# Mutating a minibinder against a DUF4375 domain-containing protein

The target is a DUF4375 domain-containing protein.

Target sequence: MAYQHSAQSEGAWNDRSFLFQMANIGSEIFRALKWQGKDKGIAERAFFRSLELFDLTAGDHKNRARLKEILRSREAWADFFYFDNDYNTTREQWEKYFLEFNYAANNNK

Starting binder: MSLEEAKEEAKEKIIEAIRAAEKSPPPIEIQREARKAIKALEKAGATKQDAKDVLAYVRKKLKGLNPPGERLLQYLEARVD

In silico complex, binder last:
């Protein structure tokens, strides 16, 4: 089992709305940001979890029309947190971006 | 290095990275190598269209990618879009 996300996990995940999926990614991003510079292990585990959720979300067929946004967001997030920040994004920008999904997910149940 | 040599090197390195990603998800360090290859291409004077053409070549060359390989190629395409 090289992959942690089975077909069964994909099924349950794909039953969730895009807004719920992005809010869950955001929860892992907030955790990664919270622990960055404080506990590298916690921060990186949350970061890798966020990438797994991004990959599942990109693979969900219902998101086809917004696939480019998902891919760009994941690329830019990894760029900021793990690579060289070529896009010159900030912690605040990432927090604001994903807070919007939390807000939208709570309002559109 | 000439632009043409840089394009050929980028093709080789990106193909190698995608094949490695198919074997070992999650491919974060493999993604680092692919990103470095695109950056090297840019430093050799490549336009955004040159980078898109390199990735189009790779996509044509590599068919039937499993999900990890497909995702890495997609993230690279998003980077140059």
């Amino acid at each position: 089992m090289a992959y942690q996300h089975s077909a069964q996990s994909e099924g349950a995940w794909n039953d969730r709305s895009f807004l719920f999926q992005m809010a869950n990614i955001g929860s892992e991003i907030f955790r990664a940001l919270k622990w960055q510079g404080k506990d590298k292990g916690i921060a990186e585990r949350a970061f890798f979890r966020s990438l797994e959720l991004f990959d599942l979300t990109a693979g969900d067929h219902k998101n086809r029309a917004r696939l480019k946004e998902i891919l760009r967001s994941r690329e830019a997030w990894a760029d900021f947190f793990y690579f060289d920040n070529d896009y010159n994004t900030t912690r605040e920008q990432w927090e604001k971006y994903f807070l919007e999904f939390n807000y939208a997910a709570n309002n559109n149940k | 290095m000439s632009l043409e040599e840089a394009k050929e090197e980028a093709k080789e390195k990106i193909i190698e990275a995608i094949r490695a990603a198919e074997k070992s998800p999650p491919p974060i360090e493999i993604q680092r190598e692919a990103r470095k290859a695109i950056k090297a291409l840019e430093k050799a004077g490549a336009t955004k269209q040159d980078a898109k053409d390199v990735l189009a070549y790779v996509r044509k060359k590599l068919k039937g990618l499993n999900p990890p390989g497909e995702r890495l190629l997609q993230y690279l395409e998003a980077r140059v879009d």

All structures and binding effects here are computed predictions rather than lab measurements.

## Step 1: I28L+E29K+A78D

In this binder, I28L+E29K+A78D is predicted to reduce binding sharply, so the starting design remains the template, the best design so far. In the template, binder I28 nestles against target F47, F48, Y82 and F83, binder E29 hydrogen-bonds to target Y82, and binder A78 rests on target L71 and R72. The mutant has no reliable bound model. Reshaping an aromatic contact or forcing a charge into a snug spot could each hurt.

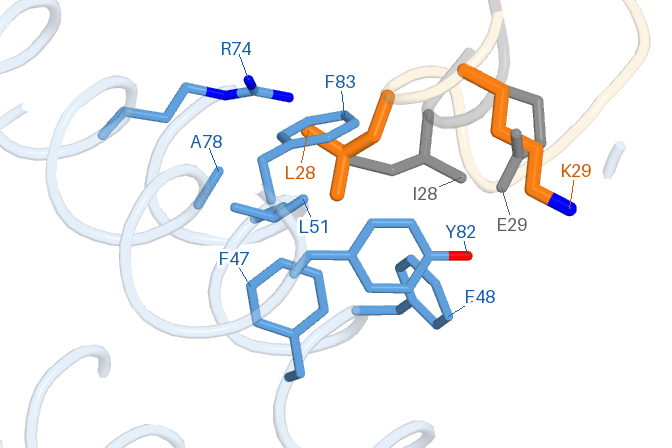
I28L and E29K near target F47, F48, Y82 and F83, with old side chains in gray, new ones in orange and target residues in blue. Only one of the repeated predictions is pictured each time, with dashes for its possible hydrogen bonds; the text counts only contacts that most of the models share.

## Step 2: I28L+R71S+Y75K

I28L+R71S+Y75K is a large predicted regression from the template and is dropped. Besides I28, it changes binder R71, which leans on target A58, and binder Y75, which hydrogen-bonds to target D55 and lies against target L71 and R74. No convincing complex emerges. Lysine may be repelled by target R74, and I28L is again a suspect, but neither is tested alone.

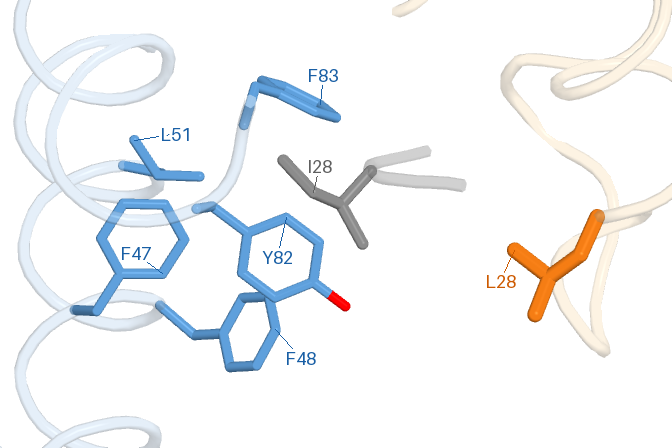
I28L, overlaid on the template's pose, near target F47, F48, L51, Y82 and F83.

## Step 3: R32V+K39E+R79Y

For R32V+K39E+R79Y, predicted binding is much lower, and the template stays. Binder R32 normally lies on target F83, while salt bridges join binder K39 to target D84 and D86, and binder R79 to target E75 and D86. The mutant cannot be placed with confidence, probably because it removes positive charge and adds a carboxylate opposite an acidic patch.

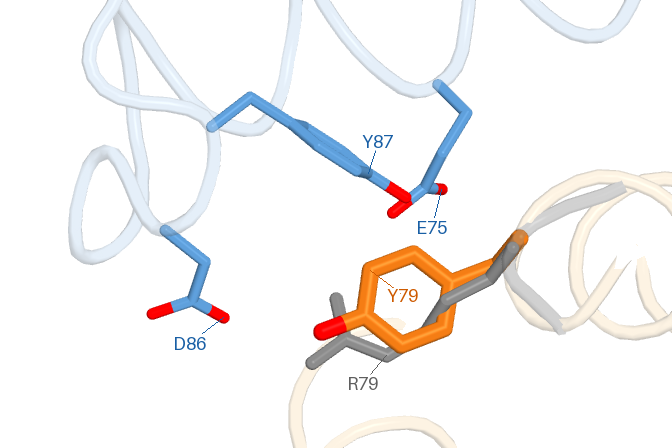
R79Y, overlaid on the template's pose, with target E75, D86 and Y87.

## Step 4: Q31L+A37V+Y75I

Q31L+A37V+Y75I is favorable for predicted binding and becomes the template. Binder L31 gives up glutamine's hydrogen bonds to target R74 and E75 but stays on target F83. Binder I75 loses tyrosine's contacts with target D55 and L71 and sits against target R74 and E75. Binder position 37 makes no lasting target contact before or after.

Elsewhere, binder R71 gains a salt bridge to target D55, binder R35 settles against target D79, and binder R79 fits less closely against target E75. The smaller residue at 75 may free the target aspartate for arginine, though no single mutation can take the credit.

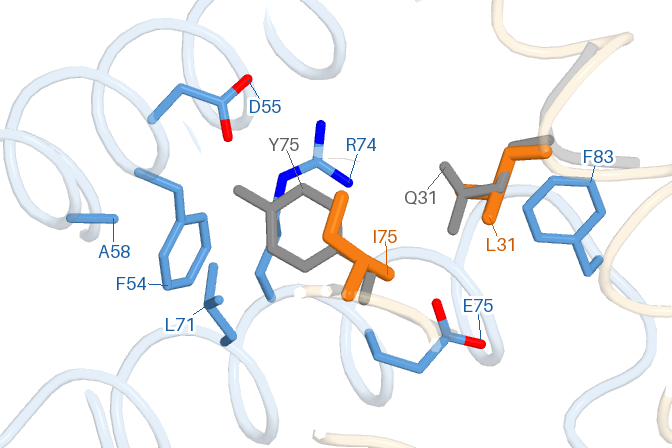
Y75I and Q31L with target D55, L71, R74, E75 and F83.

## Step 5: E29V+R35V+R79E

In this binder, E29V+R35V+R79E is expected to weaken binding greatly, and it is discarded. Binder E29 only grazes target Y82, but binder R35 forms salt bridges with target E75, D79 and D86, and binder R79 with target E75 and D86. There is no trustworthy mutant complex. Losing those arginines and pointing a glutamate at the acids is the likely problem.

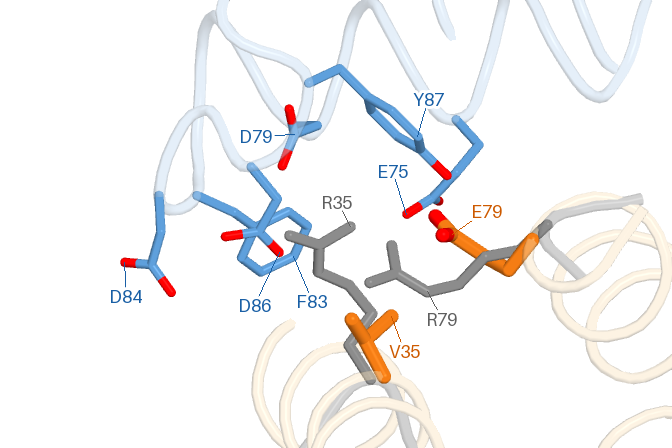
R35V and R79E, overlaid on the template's pose, with target E75, D79, F83 and D86.

## Step 6: L31Y

L31Y alone is a large computed regression, so leucine stays. Where binder L31 rests on target F83, tyrosine merely brushes target R74. Binder R35 and R79 lose their salt bridges to target D86, and binder D81 loses its bridge to target R72, although binder A78 gains a backbone hydrogen bond to that arginine. The ring seems too bulky here and may shift the wider interface.

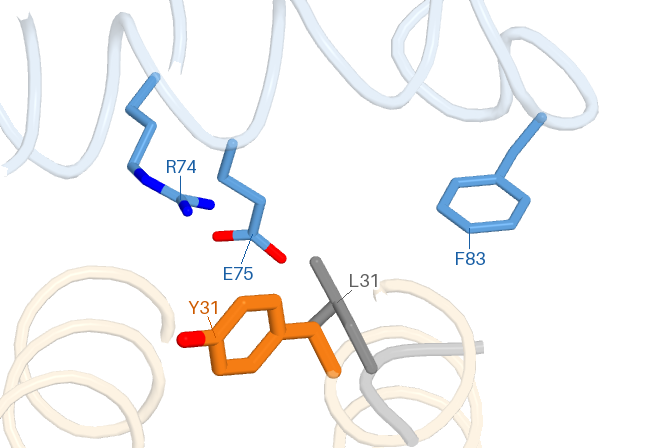
L31Y with target R74, E75 and F83.

## Step 7: D50E

For D50E, predicted binding is about steady, and the mutation is not kept. Binder position 50 is on helix 3, where neither acid engages the target, and the charge is unchanged.

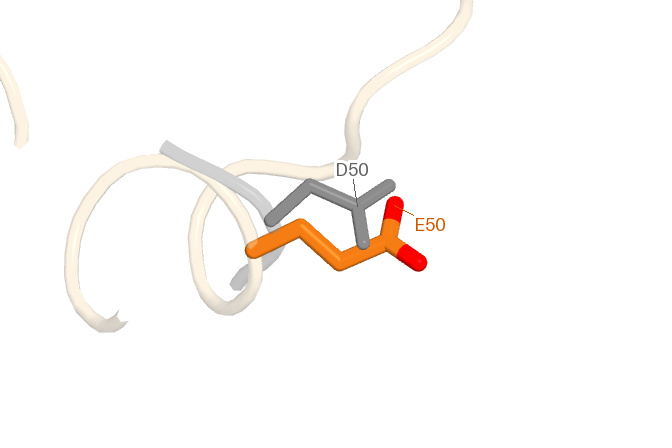
D50E, with no target residue near enough to show.

## Step 8: R32M+R71N+A78S

R32M+R71N+A78S is strongly unfavorable for modelled binding and is dropped. In the template, binder R71 holds target D55 through a salt bridge and a hydrogen bond to its backbone, while binder R32 touches target F83 and binder A78 touches target L71 and R72. The mutant's placement is uncertain. Asparagine is probably too short to replace arginine, and the binder again loses positive charge.

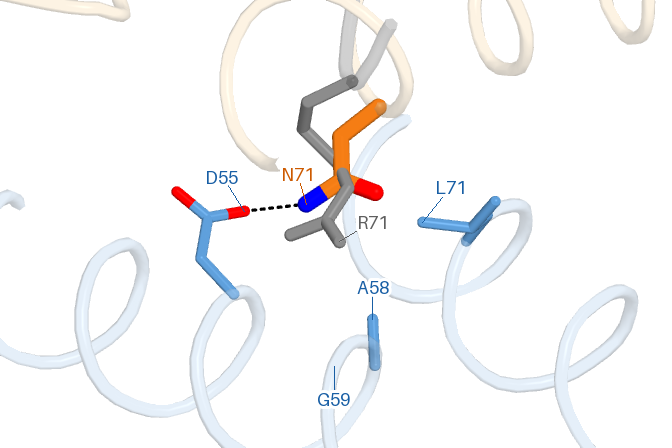
R71N with target D55, A58, G59 and L71.

## Step 9: L31Q+V54I+I75Y

In this binder, L31Q+V54I+I75Y leaves predicted binding essentially unaltered, so the template stands. Binder Q31 recovers its hydrogen bonds to target R74 and E75, and binder Y75 its bond to target D55, while binder R71 loses its salt bridge there. Binder position 54, on helix 3, stays out of the interface.

The polar and aliphatic pairs at 31 and 75 look like comparable solutions. That cautions against crediting step 4 to them alone, since A37V or V54I may contribute indirectly.

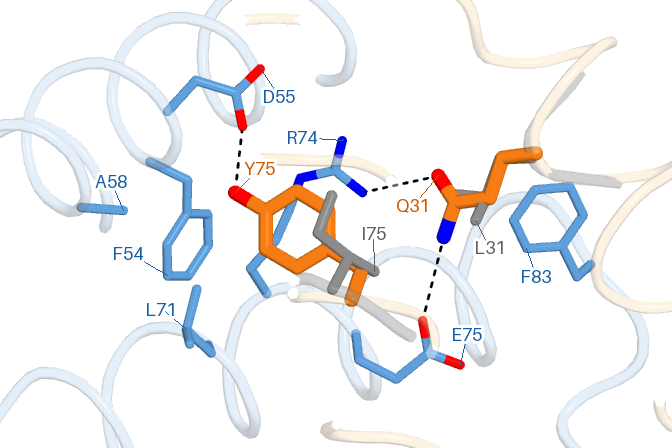
I75Y and L31Q with target D55, L71, R74, E75 and F83.

## Step 10: L31V+R32L+R71M

L31V+R32L+R71M falls far behind the template in predicted binding and is set aside, with no dependable bound structure. Binder L31 and R32 both cover target F83, and their shorter replacements may cover it poorly. Methionine also cannot reproduce the salt bridge from binder R71 to target D55.

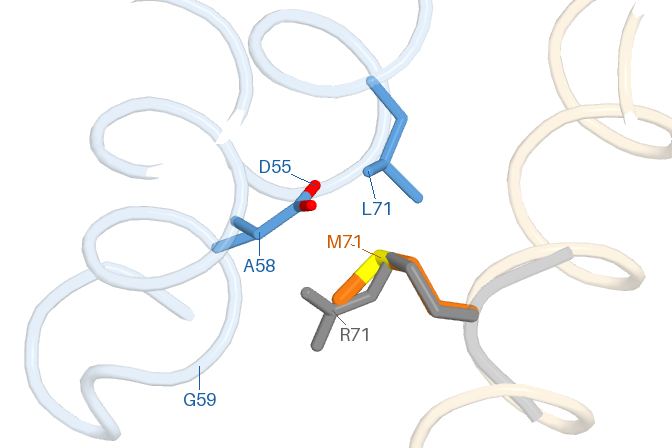
R71M with target D55, A58, G59 and L71.

## Step 11: L31A+I75Q+D81R

For L31A+I75Q+D81R, computed binding is far lower, and the template is unchanged. The mutant yields no credible complex to inspect. Binder A31 probably falls short of target F83, and binder Q75 puts a polar group where isoleucine meets target R74 and E75. Binder D81 pairs with target K68 and R72, so reversing its charge plausibly turns attraction into repulsion.

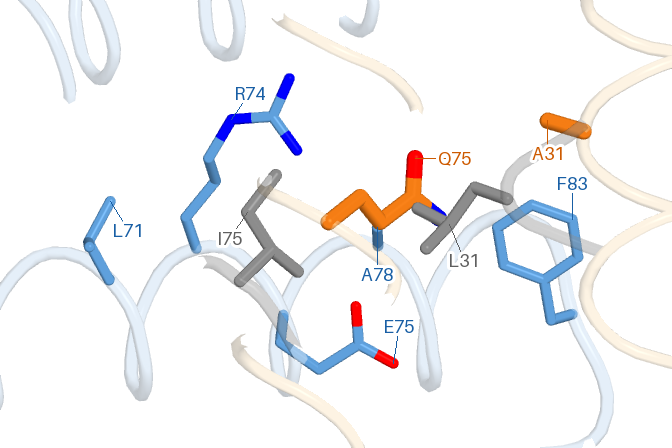
I75Q and L31A with target L71, R74, E75 and F83.

## Step 12: P26N

P26N is predicted to be favorable for binding and joins the template. Neither residue at this binder loop position contacts the target consistently, and the only contact change is that binder I28 leaves target F47. The contacts do not explain the gain, though removing a proline might let the loop relax.

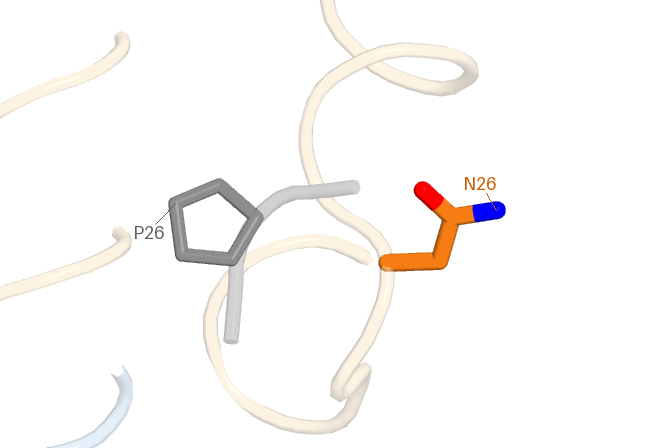
P26N, with the old binder overlaid on the new pose and no target residue near enough to show.

## Step 13: A6L

In this binder, A6L makes little difference to predicted binding and is left out. Binder position 6, on helix 1, has no stable target contact with either side chain. The salt bridge from binder R79 to target D86 disappears, which suggests that this particular pairing is dispensable.

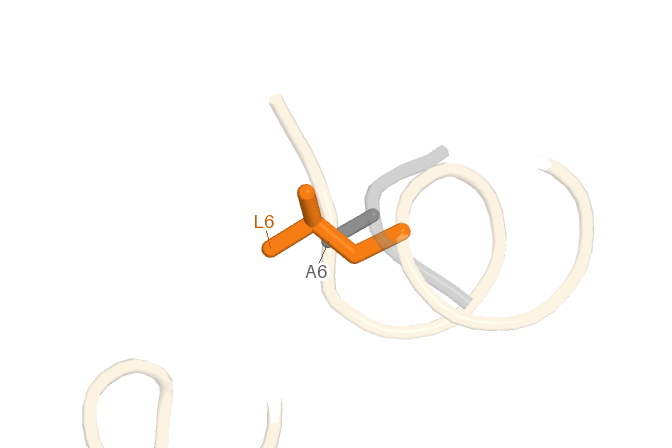
A6L, with no target residue in range.

## Step 14: P27Y+I30S+A51M

P27Y+I30S+A51M is a predicted improvement on the template, and all three mutations carry forward. Binder P27 has no regular partner, whereas Y27 reaches from the loop to hydrogen-bond with target D55 and R74 and lies against that arginine. Binder positions 30 and 51 remain off the interface.

Binder R71 picks up target A58, and binder A78 trades target L71 for K68. Salt bridges from binder R79 to target D86 and binder D81 to target R72 are lost. Tyrosine, offering both a flat ring and a hydroxyl, is the likeliest source of the gain, but it is not isolated.

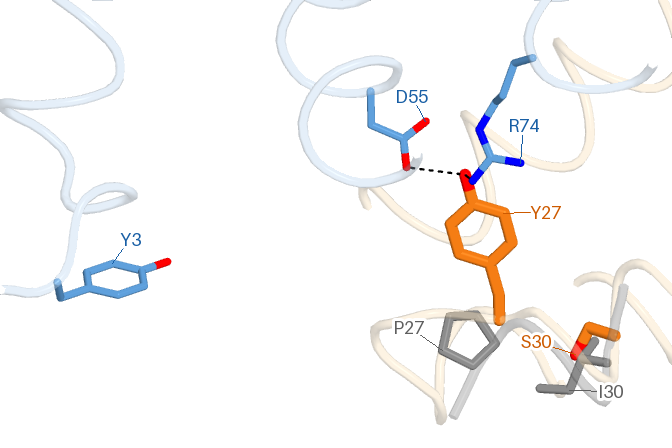
P27Y and I30S with target Y3, D55 and R74.

## Step 15: E29D+R32M+I75V

For E29D+R32M+I75V, predicted binding is lower, so the template holds. Binder D29 loses a faint contact with target Y82, but binder M32 still meets target F83 and binder V75 still meets target R74 and E75. Binder A78 leaves target K68, while binder D81 regains its bridge to target R72. With such similar contacts, the cost may lie in the lost charge at 32 or the smaller side chain at 75.

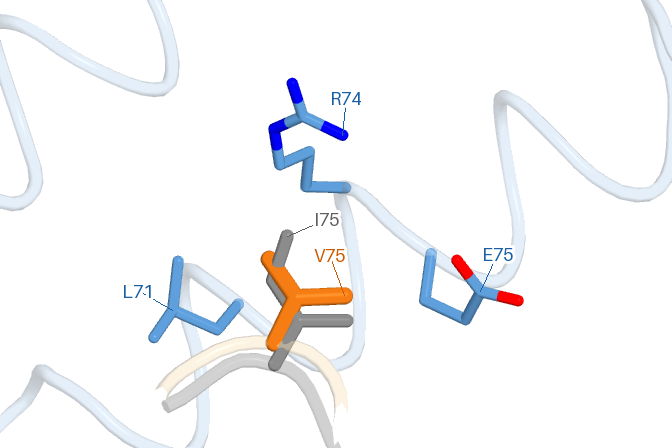
I75V with target L71, R74 and E75.

## Step 16: R71P

R71P is unfavorable for predicted binding and is not adopted. Binder R71 lies against target D55 and A58, and proline keeps neither contact. It also lacks a backbone NH and may strain helix 4. New contacts from binder P25, N26 and I75 to target F48, L51 and L71, respectively, apparently fail to compensate.

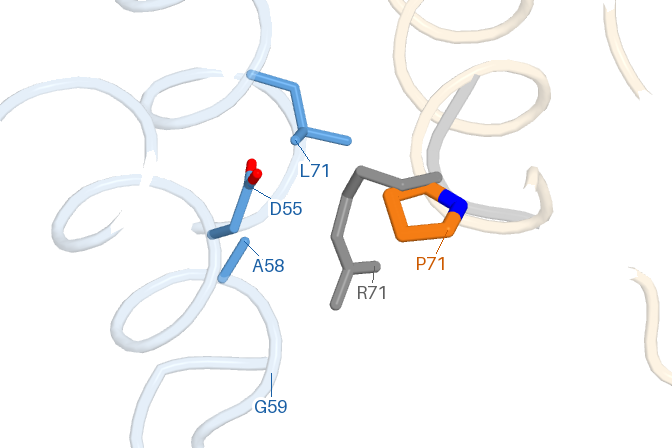
R71P with target D55, A58, G59 and L71.

## What this target wants from a binder

The best design is the step 14 template, P26N+P27Y+I30S+Q31L+A37V+A51M+Y75I. It is predicted to bind far better than the start, with a confidently modelled interface.

Its sequence: MSLEEAKEEAKEKIIEAIRAAEKSPNYIESLREARKVIKALEKAGATKQDMKDVLAYVRKKLKGLNPPGERLLQILEARVD

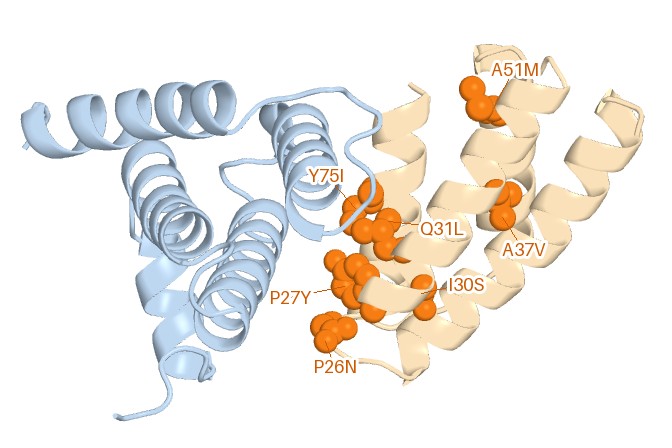
The whole complex, with the target in pale blue, the binder in pale orange and side chains that differ from the start as orange spheres.

The predictions favor positive charge opposite the target's acidic patch: binder R35 facing target E75, D79 and D86, binder K39 facing target D84 and D86, and binder R79 facing target E75. The charges reverse at binder D81, which pairs with target K68.

They also favor covering the target's aromatics, with binder I28 on target F48, Y82 and F83, and binder L31 and R32 on that same F83. Around target D55 and R74, the preferred binder has a tyrosine at 27, a long arginine at 71 and isoleucine at 75, although Q31 with Y75 looks comparable in an earlier template. Binder A78 stays small, and N26, which touches target F48 in the best design, is preferred to proline.

Single mutations argue against tyrosine at binder position 31 and proline at 71. Combined mutations suggest, less specifically, that you should avoid stripping the binder's interface arginines, reversing its charges at 39, 79 or 81, or shrinking its side chains at 31 and 75.